Client: The target is a bacterial SDR family oxidoreductase.

Target sequence: MGATPRISPYTSAKHGVIGLTRSLAAELGSQGITVNCICPGPINTAMTAAIPTEDKQIYARRRVPLKRYGEPEEVAHMTLSLCLPAASFVNGAVLPVDGGLSIKRA

Starting minibinder: MKVYIVLIILENGNFALIESEDGEEAKELAKTVYEELKEKIPYKEGEDYKIYATTIEELEEFVEEIKSL

Consultant: Every structure here, and every gain, loss or lack of change in binding, is computed rather than measured.

Client: What does Y4L+N14S+E19A do to the starting binder?

Consultant: This variant is expected to be a much weaker binder. Originally, binder Y4 touches target V17, binder N14 hydrogen-bonds to target T34, C83 and S88, and binder E19 pairs backbones with target I38. Shorter side chains may weaken that network, but no reliable complex emerges to show which substitution matters.

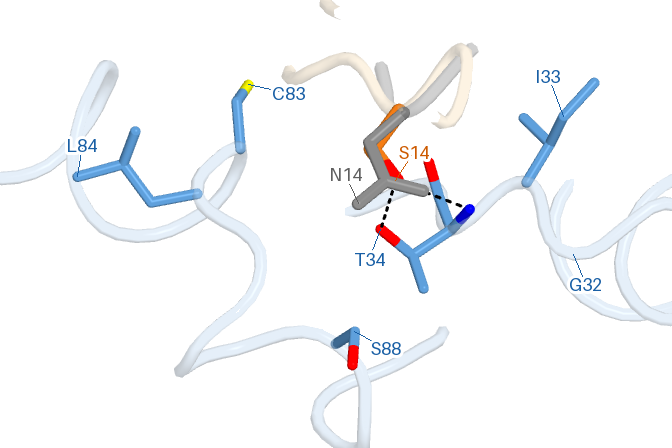
Binder N14S, with the old side chain gray, the new one orange, and target residues including T34, C83 and S88 blue. These views use one predicted model apiece and draw its polar contacts as dashes; a bond that most other predictions lack is treated as absent in the text.

Client: What about N12F+N14K?

Consultant: It is expected to be a stronger binder and becomes the running best. Binder loop position 12 trades a hydrogen bond to target C83 for packing on target P85, plausibly a good partner for an aromatic ring. Position 14 keeps only its hydrogen bond to target S88, while binder G13 gains backbone pairing with target T34 and binder K67 a salt bridge to target E27.

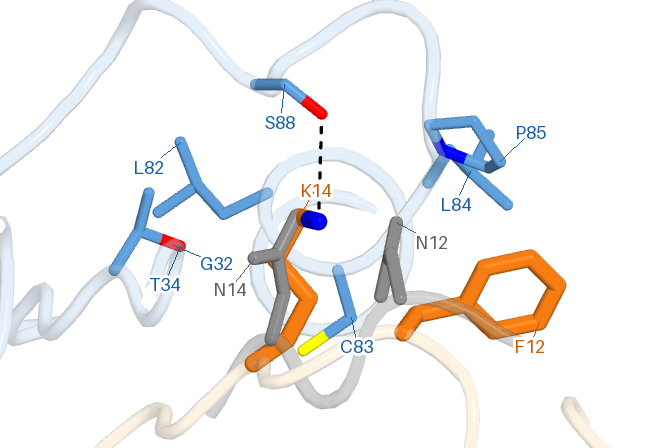
Binder N12F+N14K near target T34, C83, P85 and S88.

Client: And adding V33I+T55P to that?

Consultant: The variant is expected to be a weaker binder. Position 33, in the binder's first helix, still touches target A76, and position 55 has no lasting contact either way. The contacts leave the loss unexplained, though proline could disturb the binder's third strand.

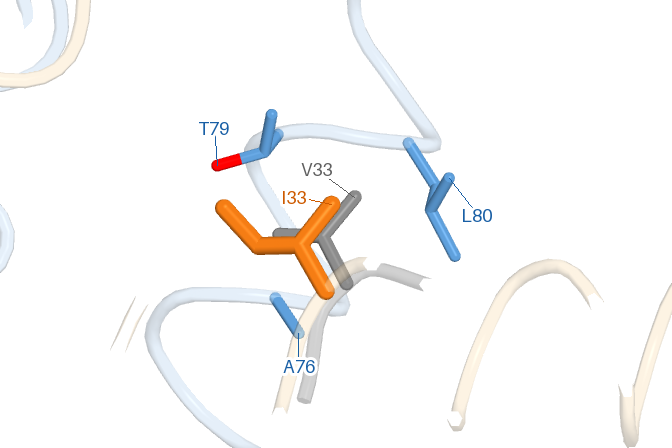
Binder V33I near target A76, T79 and L80.

Client: How does Y4S+V63I fare?

Consultant: A much weaker binder is expected. In the running best, Y4 and V63 rest against target V17 and L24 respectively. Serine removes a large ring from the first strand, a possible cost, but the variant cannot be placed with confidence and neither substitution is isolated.

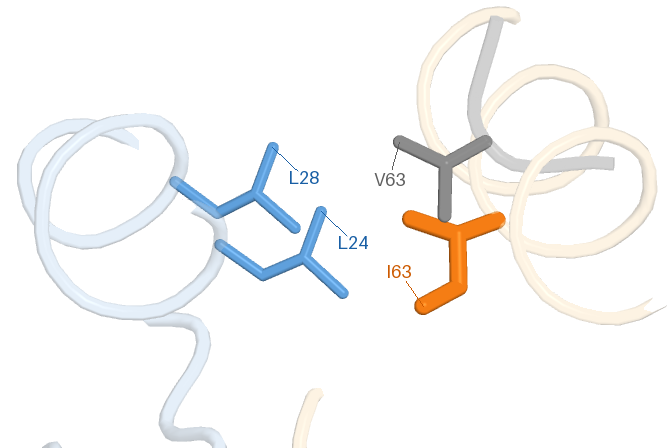
Binder V63I beside target L24 and L28.

Client: What happens with F15E+L17R+D22T?

Consultant: It is expected to be a far weaker binder, with no dependable pose. Binder F15 and L17, on the second strand, pair with the target's backbone and cover nonpolar side chains including target V35 and C37; binder D22 touches target M47. Burying two charges along that strand is probably costly.

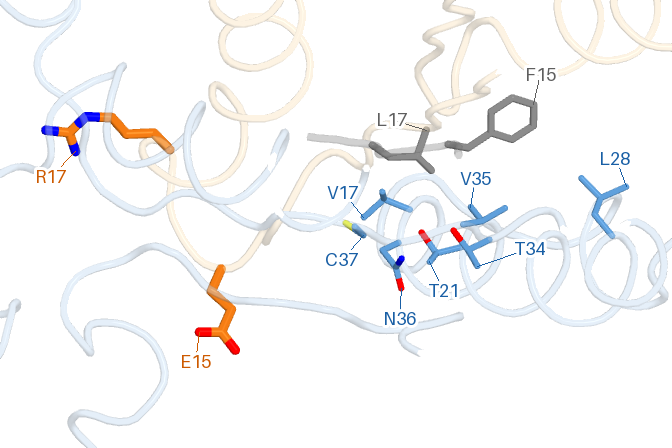
Binder F15E+L17R laid onto the earlier design's pose, near target V17, L28, V35 and C37.

Client: And E25W+E36V+V63M?

Consultant: Expect a much weaker binder. Beforehand, binder E25 only grazes the target loop around T45, while binder E36 and V63 meet target A76 and L24. All three substitutions alter helices, but without a trustworthy complex the cause is unclear.

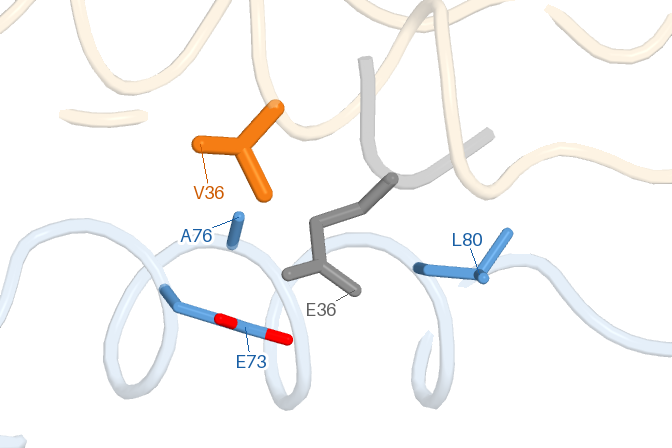
Binder E36V near target E73, A76 and L80.

Client: What does F15L+T32D+V33P give?

Consultant: This too is expected to be a far weaker binder, and its placement is uncertain. Binder F15 had covered target L28, I33 and V35, while binder T32 and V33 lay against the target helix around A76. Proline may break the binder's helix, and aspartate adds charge at a packing site.

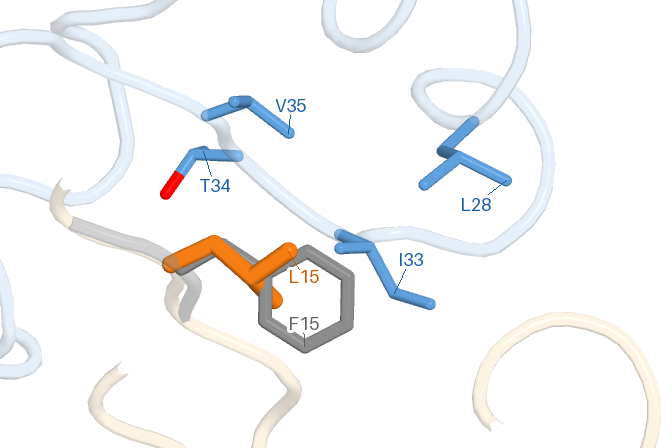
Binder F15L near target L28, I33 and V35.

Client: How about K14L+L17N+E60L?

Consultant: The expectation is a much weaker binder, with no settled pose. Leucine cannot reproduce binder K14's hydrogen bond to target S88, and asparagine at 17 seems a poor match for nonpolar target V17 and C37. Binder E60 had little contact to lose.

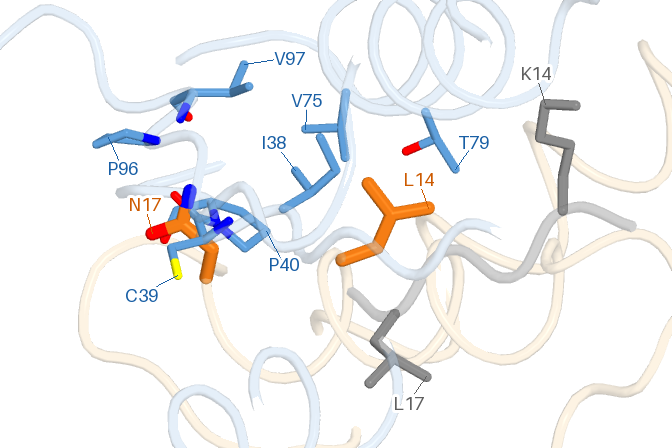
Binder K14L+L17N laid onto the earlier design's pose, with target I38, C39, P40 and T79.

Client: And K14I+I56K+E64T?

Consultant: It is expected to be a far weaker binder. Isoleucine at 14 cannot supply the bond to target S88, and I56K puts charge where the binder's second helix met target G16 and L20. Either could hurt, though no credible complex confirms it. Binder E64 had no regular partner.

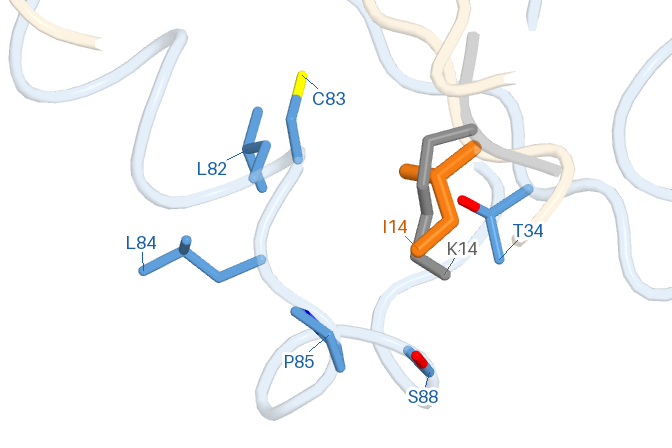
Binder K14I near target C83, P85 and S88.

Client: What comes of K14R+A16Y+K67Q?

Consultant: A much weaker binder is expected, again without a reliable pose. Binder A16 sits just within reach of target N36, T79 and C83, so tyrosine may crowd the paired strands. Glutamine at 67 forfeits the salt bridge to target E27, and arginine at 14 may alter the bond to target S88.

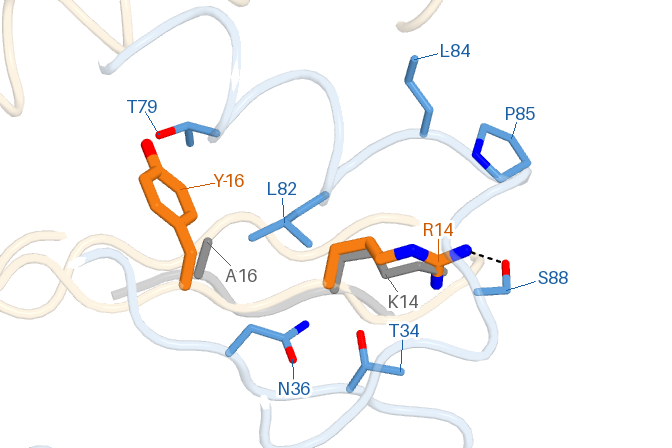
Binder K14R+A16Y near target N36, T79 and S88.

Client: And K14R+I41H+K67E?

Consultant: This variant is expected to be a weaker binder. Binder R14 lies along target C83, L84 and P85 but loses the hydrogen bond to target S88. Binder H41 packs more closely on target L84, while binder E67 faces target E27, replacing attraction with likely repulsion. The polar losses plausibly outweigh the added packing.

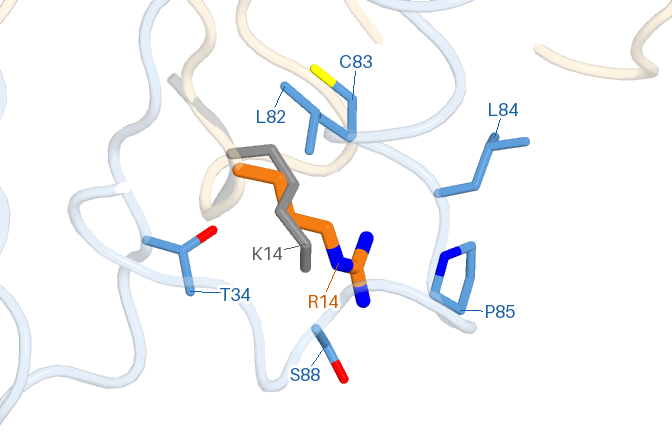
Binder K14R near target C83, L84, P85 and S88.

Client: What about L10M+F15I+V63I?

Consultant: It is expected to be a much stronger binder and becomes the running best. On the binder's first strand, M10 now reaches target C83 and I8 meets target T79 and C83, as binder Y4, L7 and I9 lose contacts. Binder I15 keeps the backbone pairing and packs only on target V35; binder position 63 leaves target L24, and binder K40 gains target L80. The binder may seat better overall, but no single substitution can take the credit.

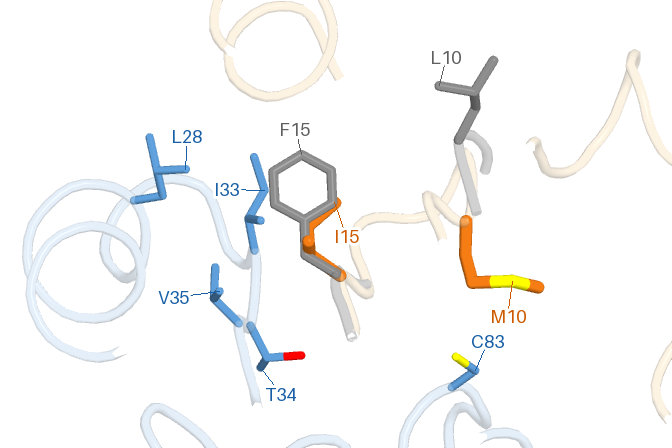
Binder L10M+F15I near target L28, V35 and C83.

Client: From there, what does I5A+V33I do?

Consultant: A weaker binder is expected. Binder position 5 still only brushes target V17, position 33 keeps target A76 and T79, and binder L17 gains target L20. These contacts do not explain the drop; poorer packing inside the binder is one possibility.

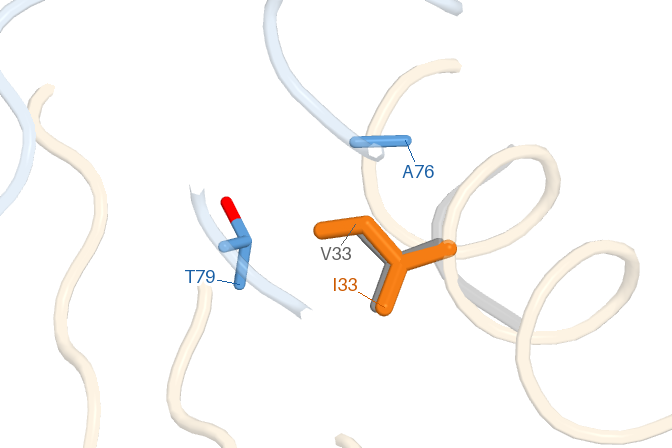
Binder V33I beside target A76 and T79.

Client: And E21D+E28A?

Consultant: It is expected to bind about equally well, so the running best stays. Binder position 21 makes no lasting contact either way. Alanine at 28 still touches target T45 but drops the hydrogen bond to target A46, suggesting that this bond contributes little.

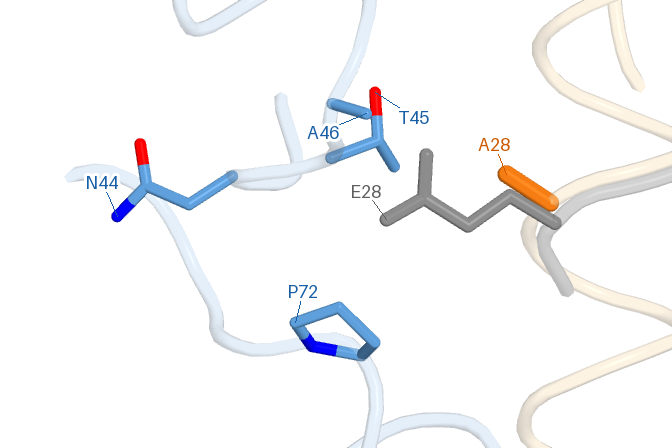
Binder E28A near target T45 and A46.

Client: How does I15W+L17Y+I56Y turn out?

Consultant: The variant is expected to be a far weaker binder. Binder W15 and Y17 keep their backbone pairing and touch more residues, including target L28 and L24. However, binder Y56 loses target V17 and L20, and contacts with target T79 and L80 disappear elsewhere. The bulky rings may prevent the rest of the binder from settling.

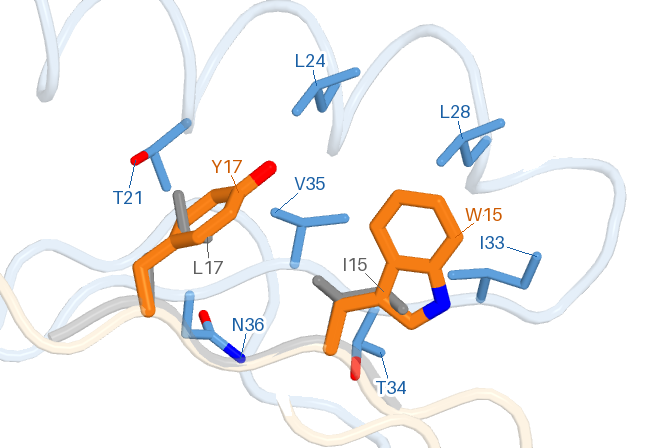
Binder I15W+L17Y near target L24, L28, I33 and V35.

Client: What about G13L+S20W?

Consultant: Expect a much weaker binder. Both second-strand positions gain packing, binder L13 on target G32 and I33, and binder W20 on target P40 and I43. Yet target T79 and C83 lose binder I8 and M10 and meet binder L7 and I9 again, perhaps undoing a favorable fit.

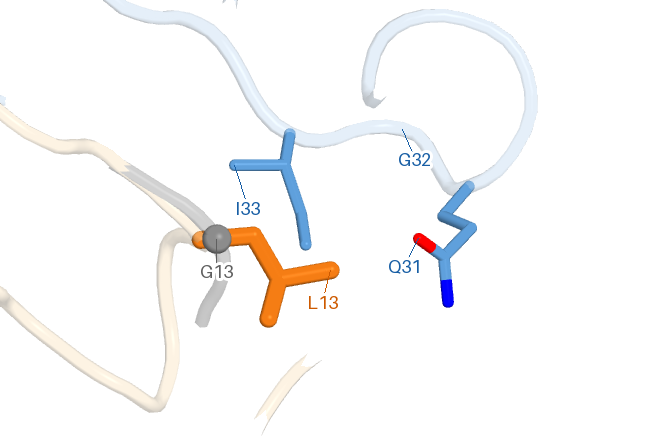
Binder G13L near target Q31, G32 and I33.

Client: And V33Q+I56L?

Consultant: It is expected to be a far weaker binder, and the pose shifts. Binder Q33 adds a hydrogen bond to target T79, but binder L56 leaves target G16, V17 and L20 and merely grazes target A13. Binder I8 and I18 also lose packing, which one new bond probably cannot repay.

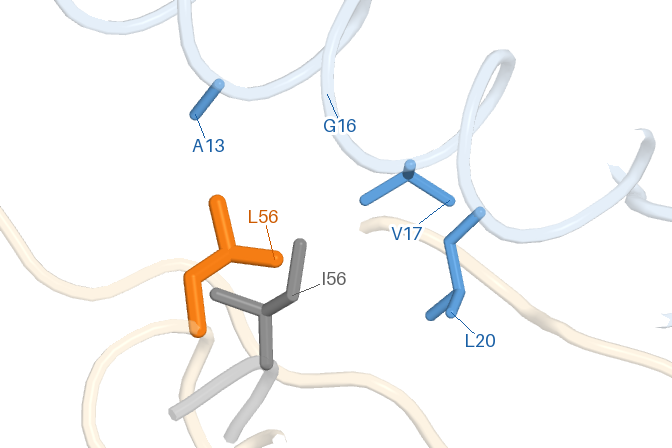
Binder I56L near target A13, G16, V17 and L20.

Client: What follows from I8Y+I18F+E19V?

Consultant: A much weaker binder is expected, with no convincing complex. Binder I8 had packed on target T79 and C83, and binder I18 on target I38, P40, V75 and T79; aromatic rings may overfill that space. Valine also removes binder E19's negative charge beside target K14.

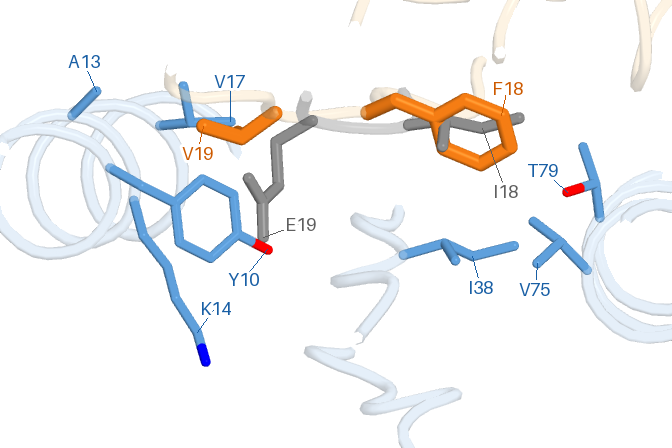
Binder I18F+E19V near target K14, V17, I38 and V75.

Client: And G13Y+S20I+I41A?

Consultant: This is expected to be a far weaker binder. Binder Y13 gains target I33, but binder I20 finds no steady partner and binder A41 hardly reaches target L80. Binder E19 also loses its backbone bond to target I38, suggesting that the strand pairing frays.

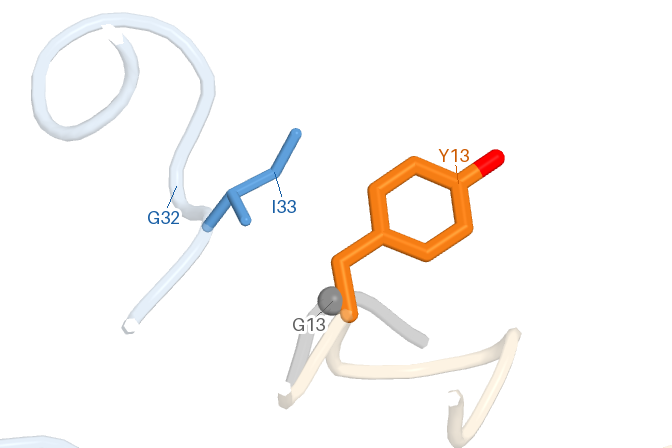
Binder G13Y beside target G32 and I33.

Client: Which design is best overall?

Consultant: The one carrying L10M+N12F+N14K+F15I+V63I. It is expected to be a much stronger binder than the start, and its interface is predicted with confidence.

Final sequence: MKVYIVLIIMEFGKIALIESEDGEEAKELAKTVYEELKEKIPYKEGEDYKIYATTIEELEEFIEEIKSL

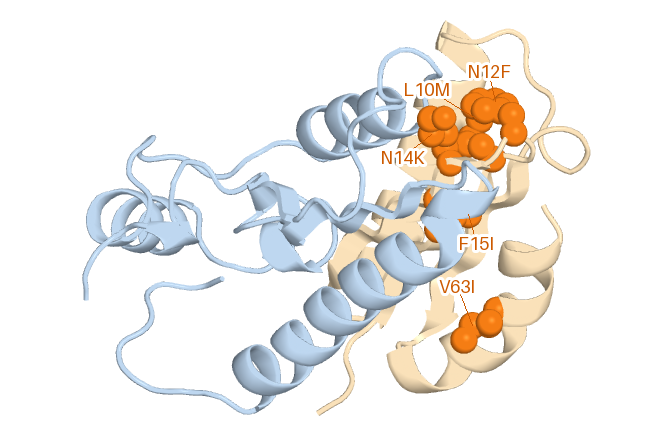
The final complex, with the target pale blue, the binder pale orange, and side chains that differ from the start as orange spheres.

Client: What does this target want from a binder?

Consultant: The predictions favor a strand whose backbone, at binder positions 13, 15, 17 and 19, pairs with target T34, N36 and I38. Around it they favor moderately sized nonpolar side chains: binder I15, L17 and I18 along the strand, I8 and M10 against target C83, V33 against target A76 and T79, I41 against target L80, and I56 against target G16, V17 and L20. At the edges, they favor binder F12's ring on target P85, and lysines at 14 and 67 for target S88 and E27.

They disfavor charge at binder positions 15, 17 and 56, an acid at 67, proline in the first helix, and added bulk at 13, 33 or along the paired strand, even when it creates contacts. Because every variant combines substitutions, these preferences for individual positions remain inferences.